Q: A lone phenylalanine lies among the leucines, isoleucines and valines at this site on a GHKL domain-containing protein from Carnobacterium maltaromaticum. How does an 87-residue minibinder meet that surface?

Target: MNYGSRKKIDVQIEVSENISKNIPIDPVILIRILGILLDNAIEELETLTYGKLLVGIFTINSDLVFIIQNNVREDIESVQLLKKQGYSTKGETRGIGLANVEELISLEPRLLLETTIKDKLFIQKIIIMKG

Starting binder: DDDEDDSKEIFLIVFLIVEYILRPLRRRSKNNNRDPEIALSLRLRFKVGNEEKAFTFSFDTNDDEEALEAALRILAYALFSLIEFLR

The two are predicted to dock like this:
Amino acid sequence: MNYGSRKKIDVQIEVSENISKNIPIDPVILIRILGILLDNAIEELETLTYGKLLVGIFTINSDLVFIIQNNVREDIESVQLLKKQGYSTKGETRGIGLANVEELISLEPRLLLETTIKDKLFIQKIIIMKG
Amino acid sequence: DDDEDDSKEIFLIVFLIVEYILRPLRRRSKNNNRDPEIALSLRLRFKVGNEEKAFTFSFDTNDDEEALEAALRILAYALFSLIEFLR
Repeated sequence: MNYGSRKKIDVQIEVSENISKNIPIDPVILIRILGILLDNAIEELETLTYGKLLVGIFTINSDLVFIIQNNVREDIESVQLLKKQGYSTKGETRGIGLANVEELISLEPRLLLETTIKDKLFIQKIIIMKG
Repeated sequence: DDDEDDSKEIFLIVFLIVEYILRPLRRRSKNNNRDPEIALSLRLRFKVGNEEKAFTFSFDTNDDEEALEAALRILAYALFSLIEFLR
């Protein structure tokens, strides 16, 4: 019995009915980017006693937007979190690096990635611009 | 020739998102009897007209591999049925 090490992850996936059904980029590239971002989110959540993951798919100003939001350790600072997720430009990263995502984004001019850290929430938005 | 496949890409992406979220749980359940146990609650929410359809699934690394596979198959059928309904 390992009572103190049991962990919970609550996942919510929300899909808006008004989203564009036609995705104007190579879906293989999108799926690979999503996989990297989700791996990073789950890897962070596995370090927590209680983790929350929100994945949202919406249309905003005619753009298709994927939002991946996870909570992080209460004692981590935003700078440390950015380094952990591979935002350092000095090469070494601790997880699946943002460099891999930046390479994939470079293959699709309509793709943007925005990252926000707010109140111990790590929020990543994949924005697929209307062609 | 396929005139009804405009929702297929979103379905596939949602399904793959779920598979990617669950992949670490499947790996831990299969390979390790000393890792911390993880319980995962998954809520999938779709808006249909003025209604919201929501599905909740629970996964636990204590479940055997066959129970996890059965839950994933039920989830896949739920996603497929919902996307067909939204068409």

A: The binder's first helix covers the target's hydrophobic face, with binder Ile13 and Ile17 against that phenylalanine, Phe66. The binder's first strand pairs, backbone to backbone, with the target strand running from Lys7 to Val15. All structures and binding effects here are computed, and would take experiments to confirm.

Q: What does D3E+D6T+E9K do, early in the binder's first helix?

A: Predicted affinity is higher, and this design becomes the incumbent, the best so far and the basis for further edits. Thr6 keeps the aspartate's packing against target Lys21 and adds a hydrogen bond to its backbone. Glu3 just reaches that lysine, while Lys9 loosens the glutamate's contact with target Ile23. The hydrogen bond may contribute, but no edit is tested alone.

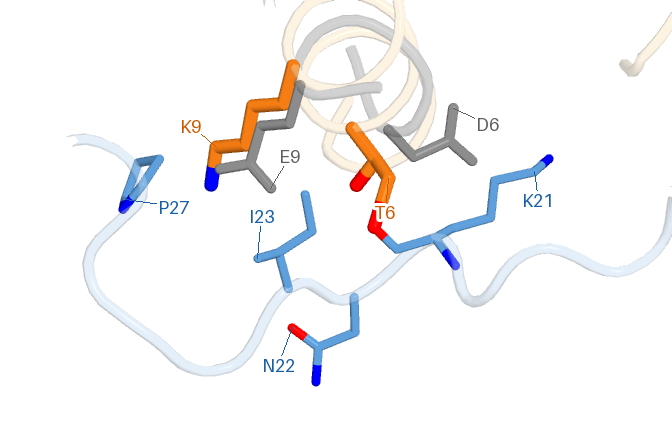
D6T and E9K near target Lys21, Asn22 and Ile23, with old side chains in gray, new ones in orange and target residues in blue. These views use one predicted model apiece and draw its polar contacts as dashes; the text counts only contacts that most of the models share.

Q: And I10F+L25F, in the same helix?

A: The modelled interaction gets stronger, so both edits join the incumbent. Ile10 packs on target Ile19, whereas the larger Phe10 also reaches Val15 and Ile57, plausibly filling that hydrophobic patch better. Position 25 has no consistent target contact before or after. Elsewhere, binder Arg43 gains a hydrogen bond to target Gln12, and Thr6 loses its new one.

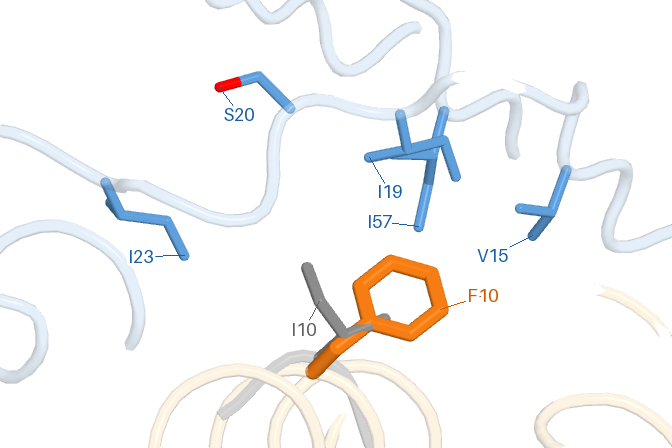
I10F beside target Val15, Ile19 and Ile57.

Q: How about E37K+R43K, in the pairing strand and the loop before it?

A: Predicted affinity falls far below the incumbent's. Reversing the charge at binder position 37 removes a salt bridge with target Arg6. Lys43 preserves the charge and strand pairing, but lacks the arginine's hydrogen bond to target Gln12. Either loss could matter.

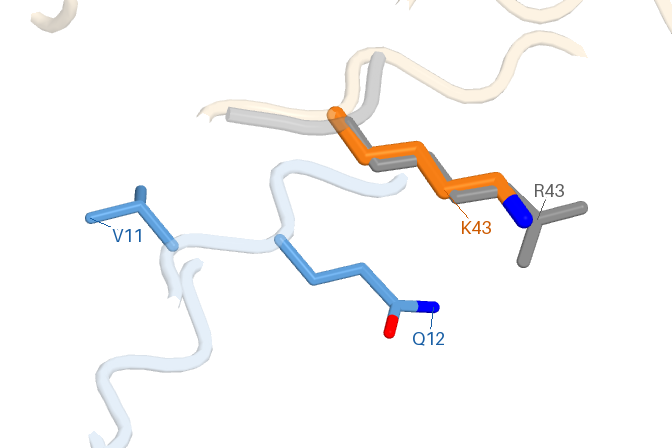
R43K beside target Val11 and Gln12.

Q: What comes of L16F+Y20H, in the first helix?

A: The pair is expected to hurt. Phe16 extends the leucine's contact with target Ile31 to Leu34 and Gly35. His20 keeps the tyrosine's packing on target Gly35 and Leu38, adding hydrogen bonds to Asp39 and the Gly35 backbone. Binder Arg43 loses its bond to target Gln12, but the contacts offer no clear explanation.

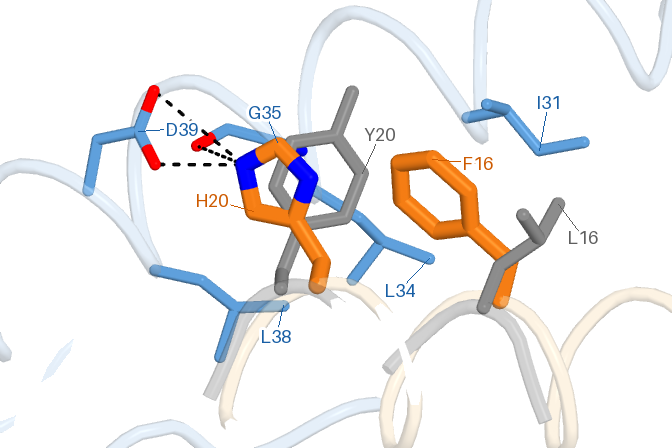
L16F and Y20H against target Ile31, Leu34, Gly35, Leu38 and Asp39.

Q: What about F10L+F46H, which replaces phenylalanines in the helix and strand?

A: The modelled interaction gets much weaker. Both incumbent rings pack on target Val15, and neither replacement does. Leu10 touches target Ile19 and Ile23 but gives up Ile57, while polar His46 hydrogen-bonds to target Glu17. The binder also shifts, suggesting that hydrophobic cover around Val15 helps seat it.

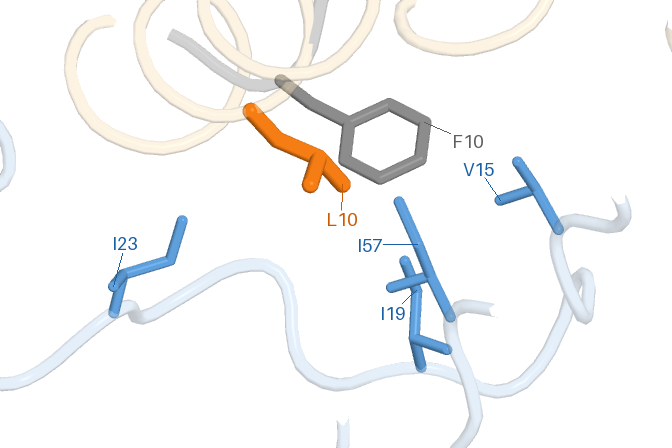
F10L among target Val15, Ile19, Ile23 and Ile57.

Q: How does trimming side chains with V18A+I38A turn out?

A: It is expected to hurt considerably. Binder position 18, in the helix, only grazes target Ile13 either way. In the strand, Ile38 packs on target Ile9, which alanine no longer reaches, and neighboring Glu37 loses its bonds to target Arg6 and Lys7. That end of the strand may loosen, though Val18 could also be supporting the binder's fold.

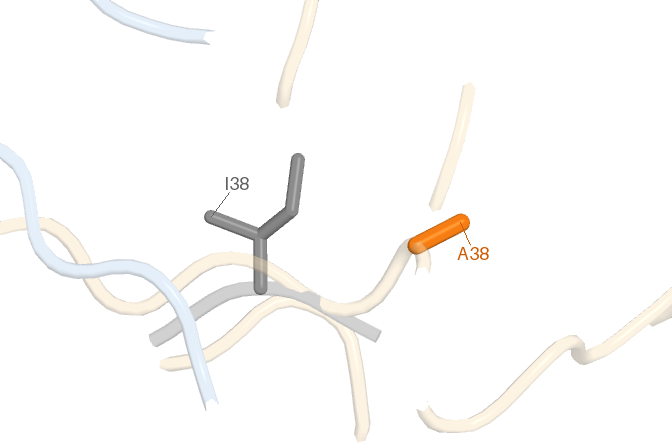
I38A, with the old binder laid onto the new pose and no target residue close enough to draw.

Q: And putting rings on the strand with S41H+R43Y?

A: Predicted affinity is much lower. Both positions keep their backbone bonds to the target strand. His41 adds packing on target Asp10, while Tyr43 rests against target Gln12 without the arginine's hydrogen bond. Binder Glu37 also loses its salt bridge. Extra bulk seems a poor exchange for those polar contacts.

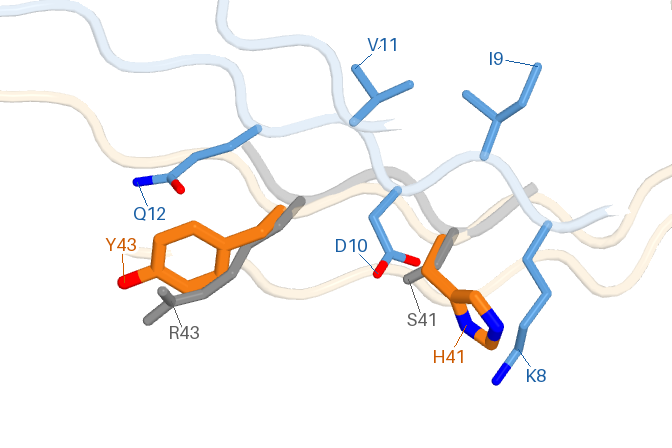
S41H and R43Y opposite the target strand from Lys8 to Gln12.

Q: Where does R28I+L42I+K47E leave things?

A: With a far weaker modelled interaction. In the strand, Leu42 spans target Val11 and Ile13, but isoleucine, branching nearer the backbone, reaches only Val11. Glu47 keeps the lysine's backbone bonds to target Val15 and Glu17, although it brings negative charge to an acidic stretch. Loop position 28 has no lasting contact in either design. Poorer packing and charge are both possible causes.

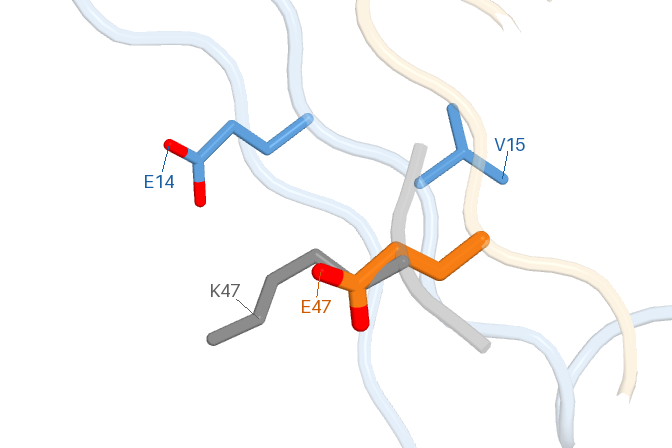
K47E near target Glu14 and Val15.

Q: What happens with I21Y+R45I?

A: Predicted affinity drops sharply. Ile21, in the binder's helix, packs on target Val11 and Leu53, while the bulkier tyrosine finds no stable contact. In the strand, Ile45 gives up the arginine's salt bridge with target Glu14, and its backbone pairs with target Val11 and Ile13 instead of Ile13 and Val15. The binder takes a different pose, with the strand apparently out of register.

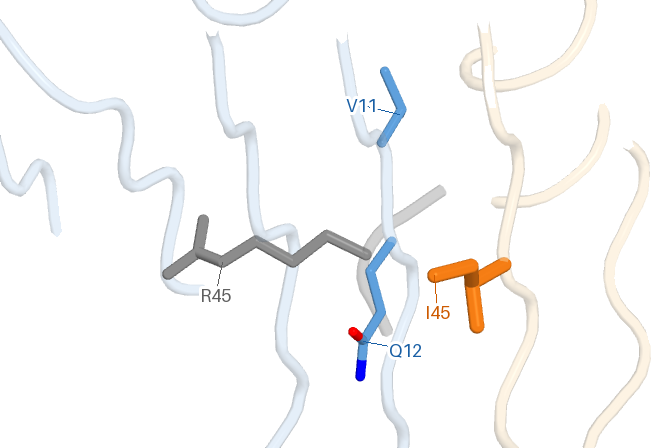
R45I near target Val11 and Gln12, with the old binder laid onto the new pose.

Q: How does Y20H+P36I+K47E compare with the incumbent?

A: The modelled interaction gets weaker. His20 again hydrogen-bonds to target Asp39, and Ile36 extends the loop proline's contact with target Lys7 to Ile9. Glu47, however, loses the backbone pairing and sits near target Glu17, where like charges may repel. The pose shifts, and binder Ile38 loses its packing on target Ile9.

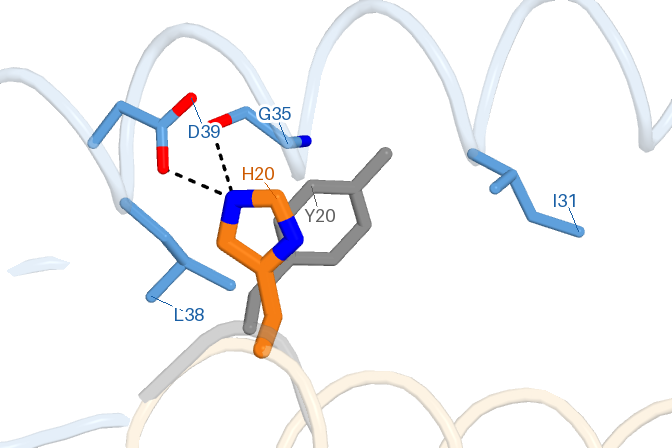
Y20H beside target Ile31, Gly35, Leu38 and Asp39.

Q: What is the effect of adding acids with P36E+R45D?

A: They are expected to hurt a great deal. Glu36 trades the proline's packing for a salt bridge with target Lys7. Asp45 hydrogen-bonds to target Gln12 but forfeits the salt bridge with Glu14, whose charge it now shares. Binder Leu40 and Leu42 also lose some packing, so the new bonds seem not to offset a poorer fit along the strand.

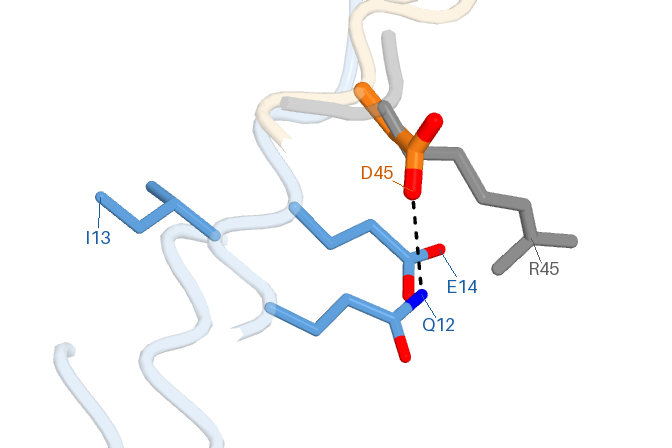
R45D opposite target Gln12, Ile13 and Glu14.

Q: And F10M+L42I, which keeps both positions hydrophobic?

A: Predicted affinity is far lower. Flexible Met10 reaches target Ile19, Ile57 and Leu64 but misses Val15, which the phenylalanine covers. Ile42 again loses target Ile13. Side-chain shape appears to matter beyond hydrophobicity, though the two effects cannot be separated.

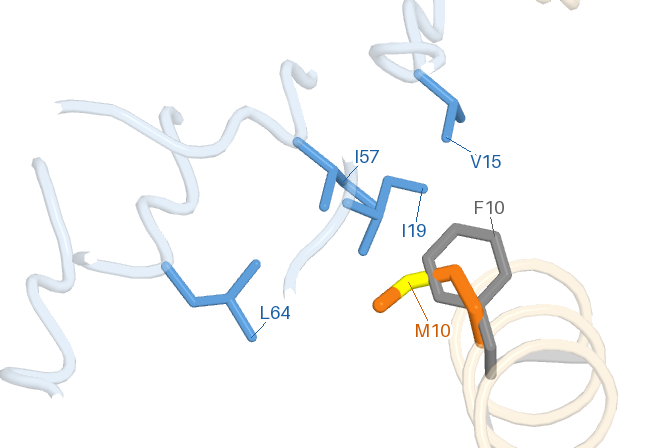
F10M among target Val15, Ile19, Ile57 and Leu64.

Q: What does L16M+R43Q+L86Q bring?

A: A much weaker modelled interaction. Met16 only brushes target Ile31, where leucine packs against it. Gln43, like lysine and tyrosine there, keeps the strand pairing without bonding to target Gln12. In the binder's second helix, Gln86 loses the leucine's light contact around target Val15 and Ile19. Several modest losses may add up.

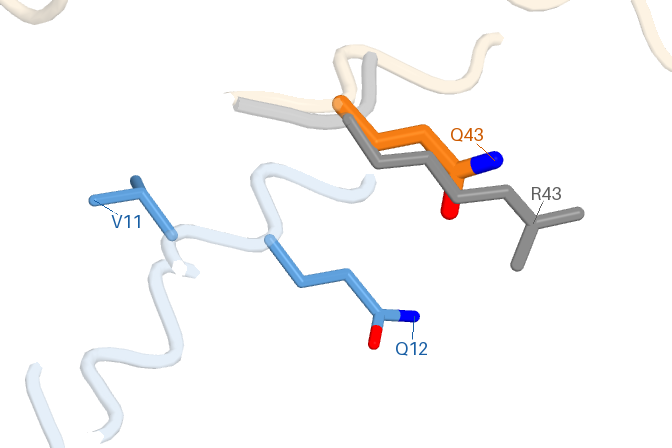
R43Q beside target Val11 and Gln12.

Q: How does I21T+A39Q fare?

A: Predicted affinity is much lower, and the binder has no reliable placement, so new contacts cannot be read. In the incumbent, Ile21 packs on target Val11 and Leu53, and Ala39 pairs with the backbone of target Lys7 and Ile9. Threonine may be too small and polar for that packing, but the glutamine could also contribute.

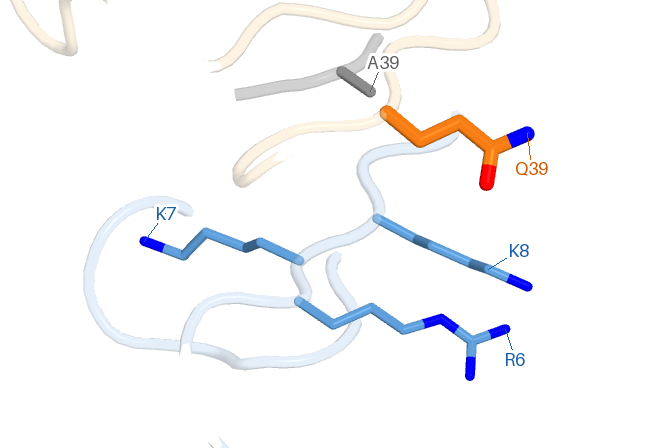
A39Q near target Arg6, Lys7 and Lys8.

Q: What about R23Y+F46Q+G49S?

A: The combination is expected to hurt badly, and how it sits is uncertain. Tyrosine cannot make the salt bridge from helix residue Arg23 to target Asp39, and glutamine is a polar substitute for Phe46 against target Val15. Serine may constrain the loop where the Gly49 backbone bonds to target Glu17. All are inferences from the incumbent's contacts.

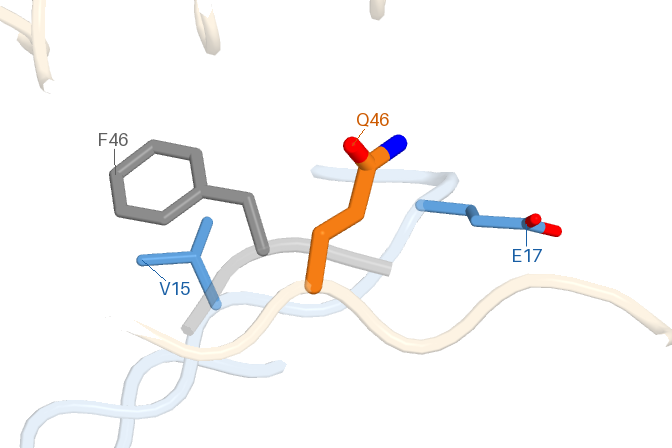
F46Q near target Val15 and Glu17.

Q: And L16D+R45Q?

A: The modelled interaction weakens greatly, with no trustworthy pose to inspect. Aspartate puts a charge where binder Leu16 meets hydrophobic target Ile31, and neutral glutamine cannot replace the salt bridge from Arg45 to target Glu14. Either could be costly.

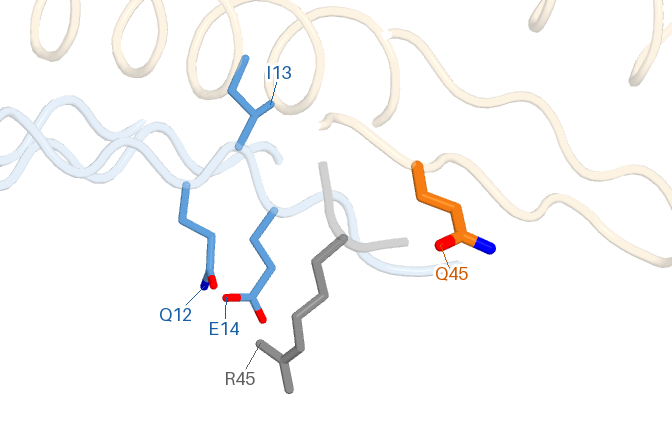
R45Q near target Gln12, Ile13 and Glu14, with the variant laid onto the earlier design's pose.

Q: What follows from I13T+L40E+D60Q?

A: Far lower predicted affinity. Binder Thr13 touches target Ile23 and Ile31 instead of the isoleucine's partner, Phe66. Glu40 abandons the leucine's packing on target Ile9 and Val11 for a salt bridge with Arg6, while Gln60, in the binder's second strand, loses the aspartate's bridge to that arginine. Making hydrophobic contact positions polar is a likely cost.

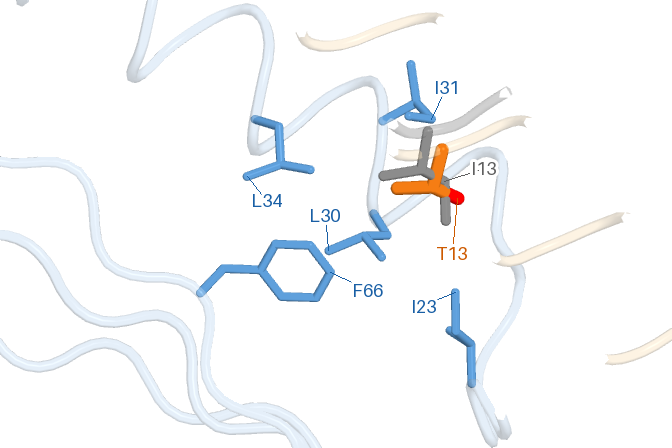
I13T among target Ile23, Leu30, Ile31, Leu34 and Phe66.

Q: Which design is best overall?

A: The incumbent carrying D3E+D6T+E9K+I10F+L25F. Its predicted affinity is much higher than the starting binder's, and its interface is modelled with confidence.

Final binder: DDEEDTSKKFFLIVFLIVEYILRPFRRRSKNNNRDPEIALSLRLRFKVGNEEKAFTFSFDTNDDEEALEAALRILAYALFSLIEFLR

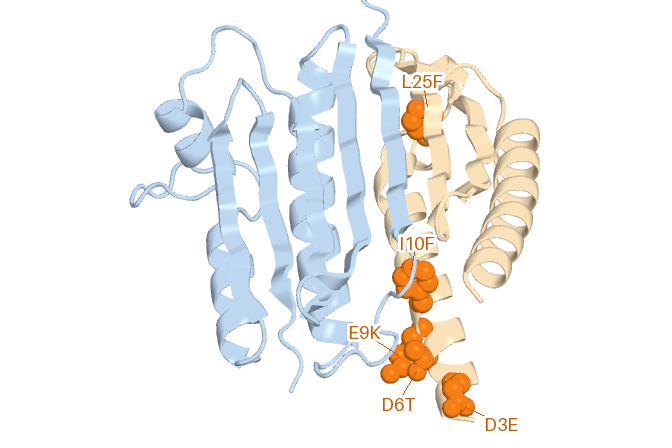
The final complex, with the target pale blue, the binder pale orange and side chains that differ from the start as orange spheres.

Q: So what does this target want from a binder?

A: The predictions favor a closely fitted hydrophobic helix beside a paired strand, although the edits come in groups, so each position's preference is an inference. On the binder's helix, they favor Phe10 against target Val15, Ile19 and Ile57, with aliphatic side chains at 13, 16, 17 and 21 and tyrosine at 20 covering the neighboring hydrophobic face. On the binder's strand, they favor intact backbone pairing, with Ile38, Leu40, Leu42, Leu44 and Phe46 over target Ile9, Val11, Ile13 and Val15.

Around that core, the favored polar contacts run from binder Arg23 to target Asp39, Arg43 to target Gln12, Arg45 to target Glu14, and Glu37 and Asp60 to target Arg6. The predictions argue against shrinking the hydrophobic side chains or making them polar, placing acids at binder positions 45 and 47 near the target's glutamates, and trading established packing for an extra hydrogen bond or salt bridge.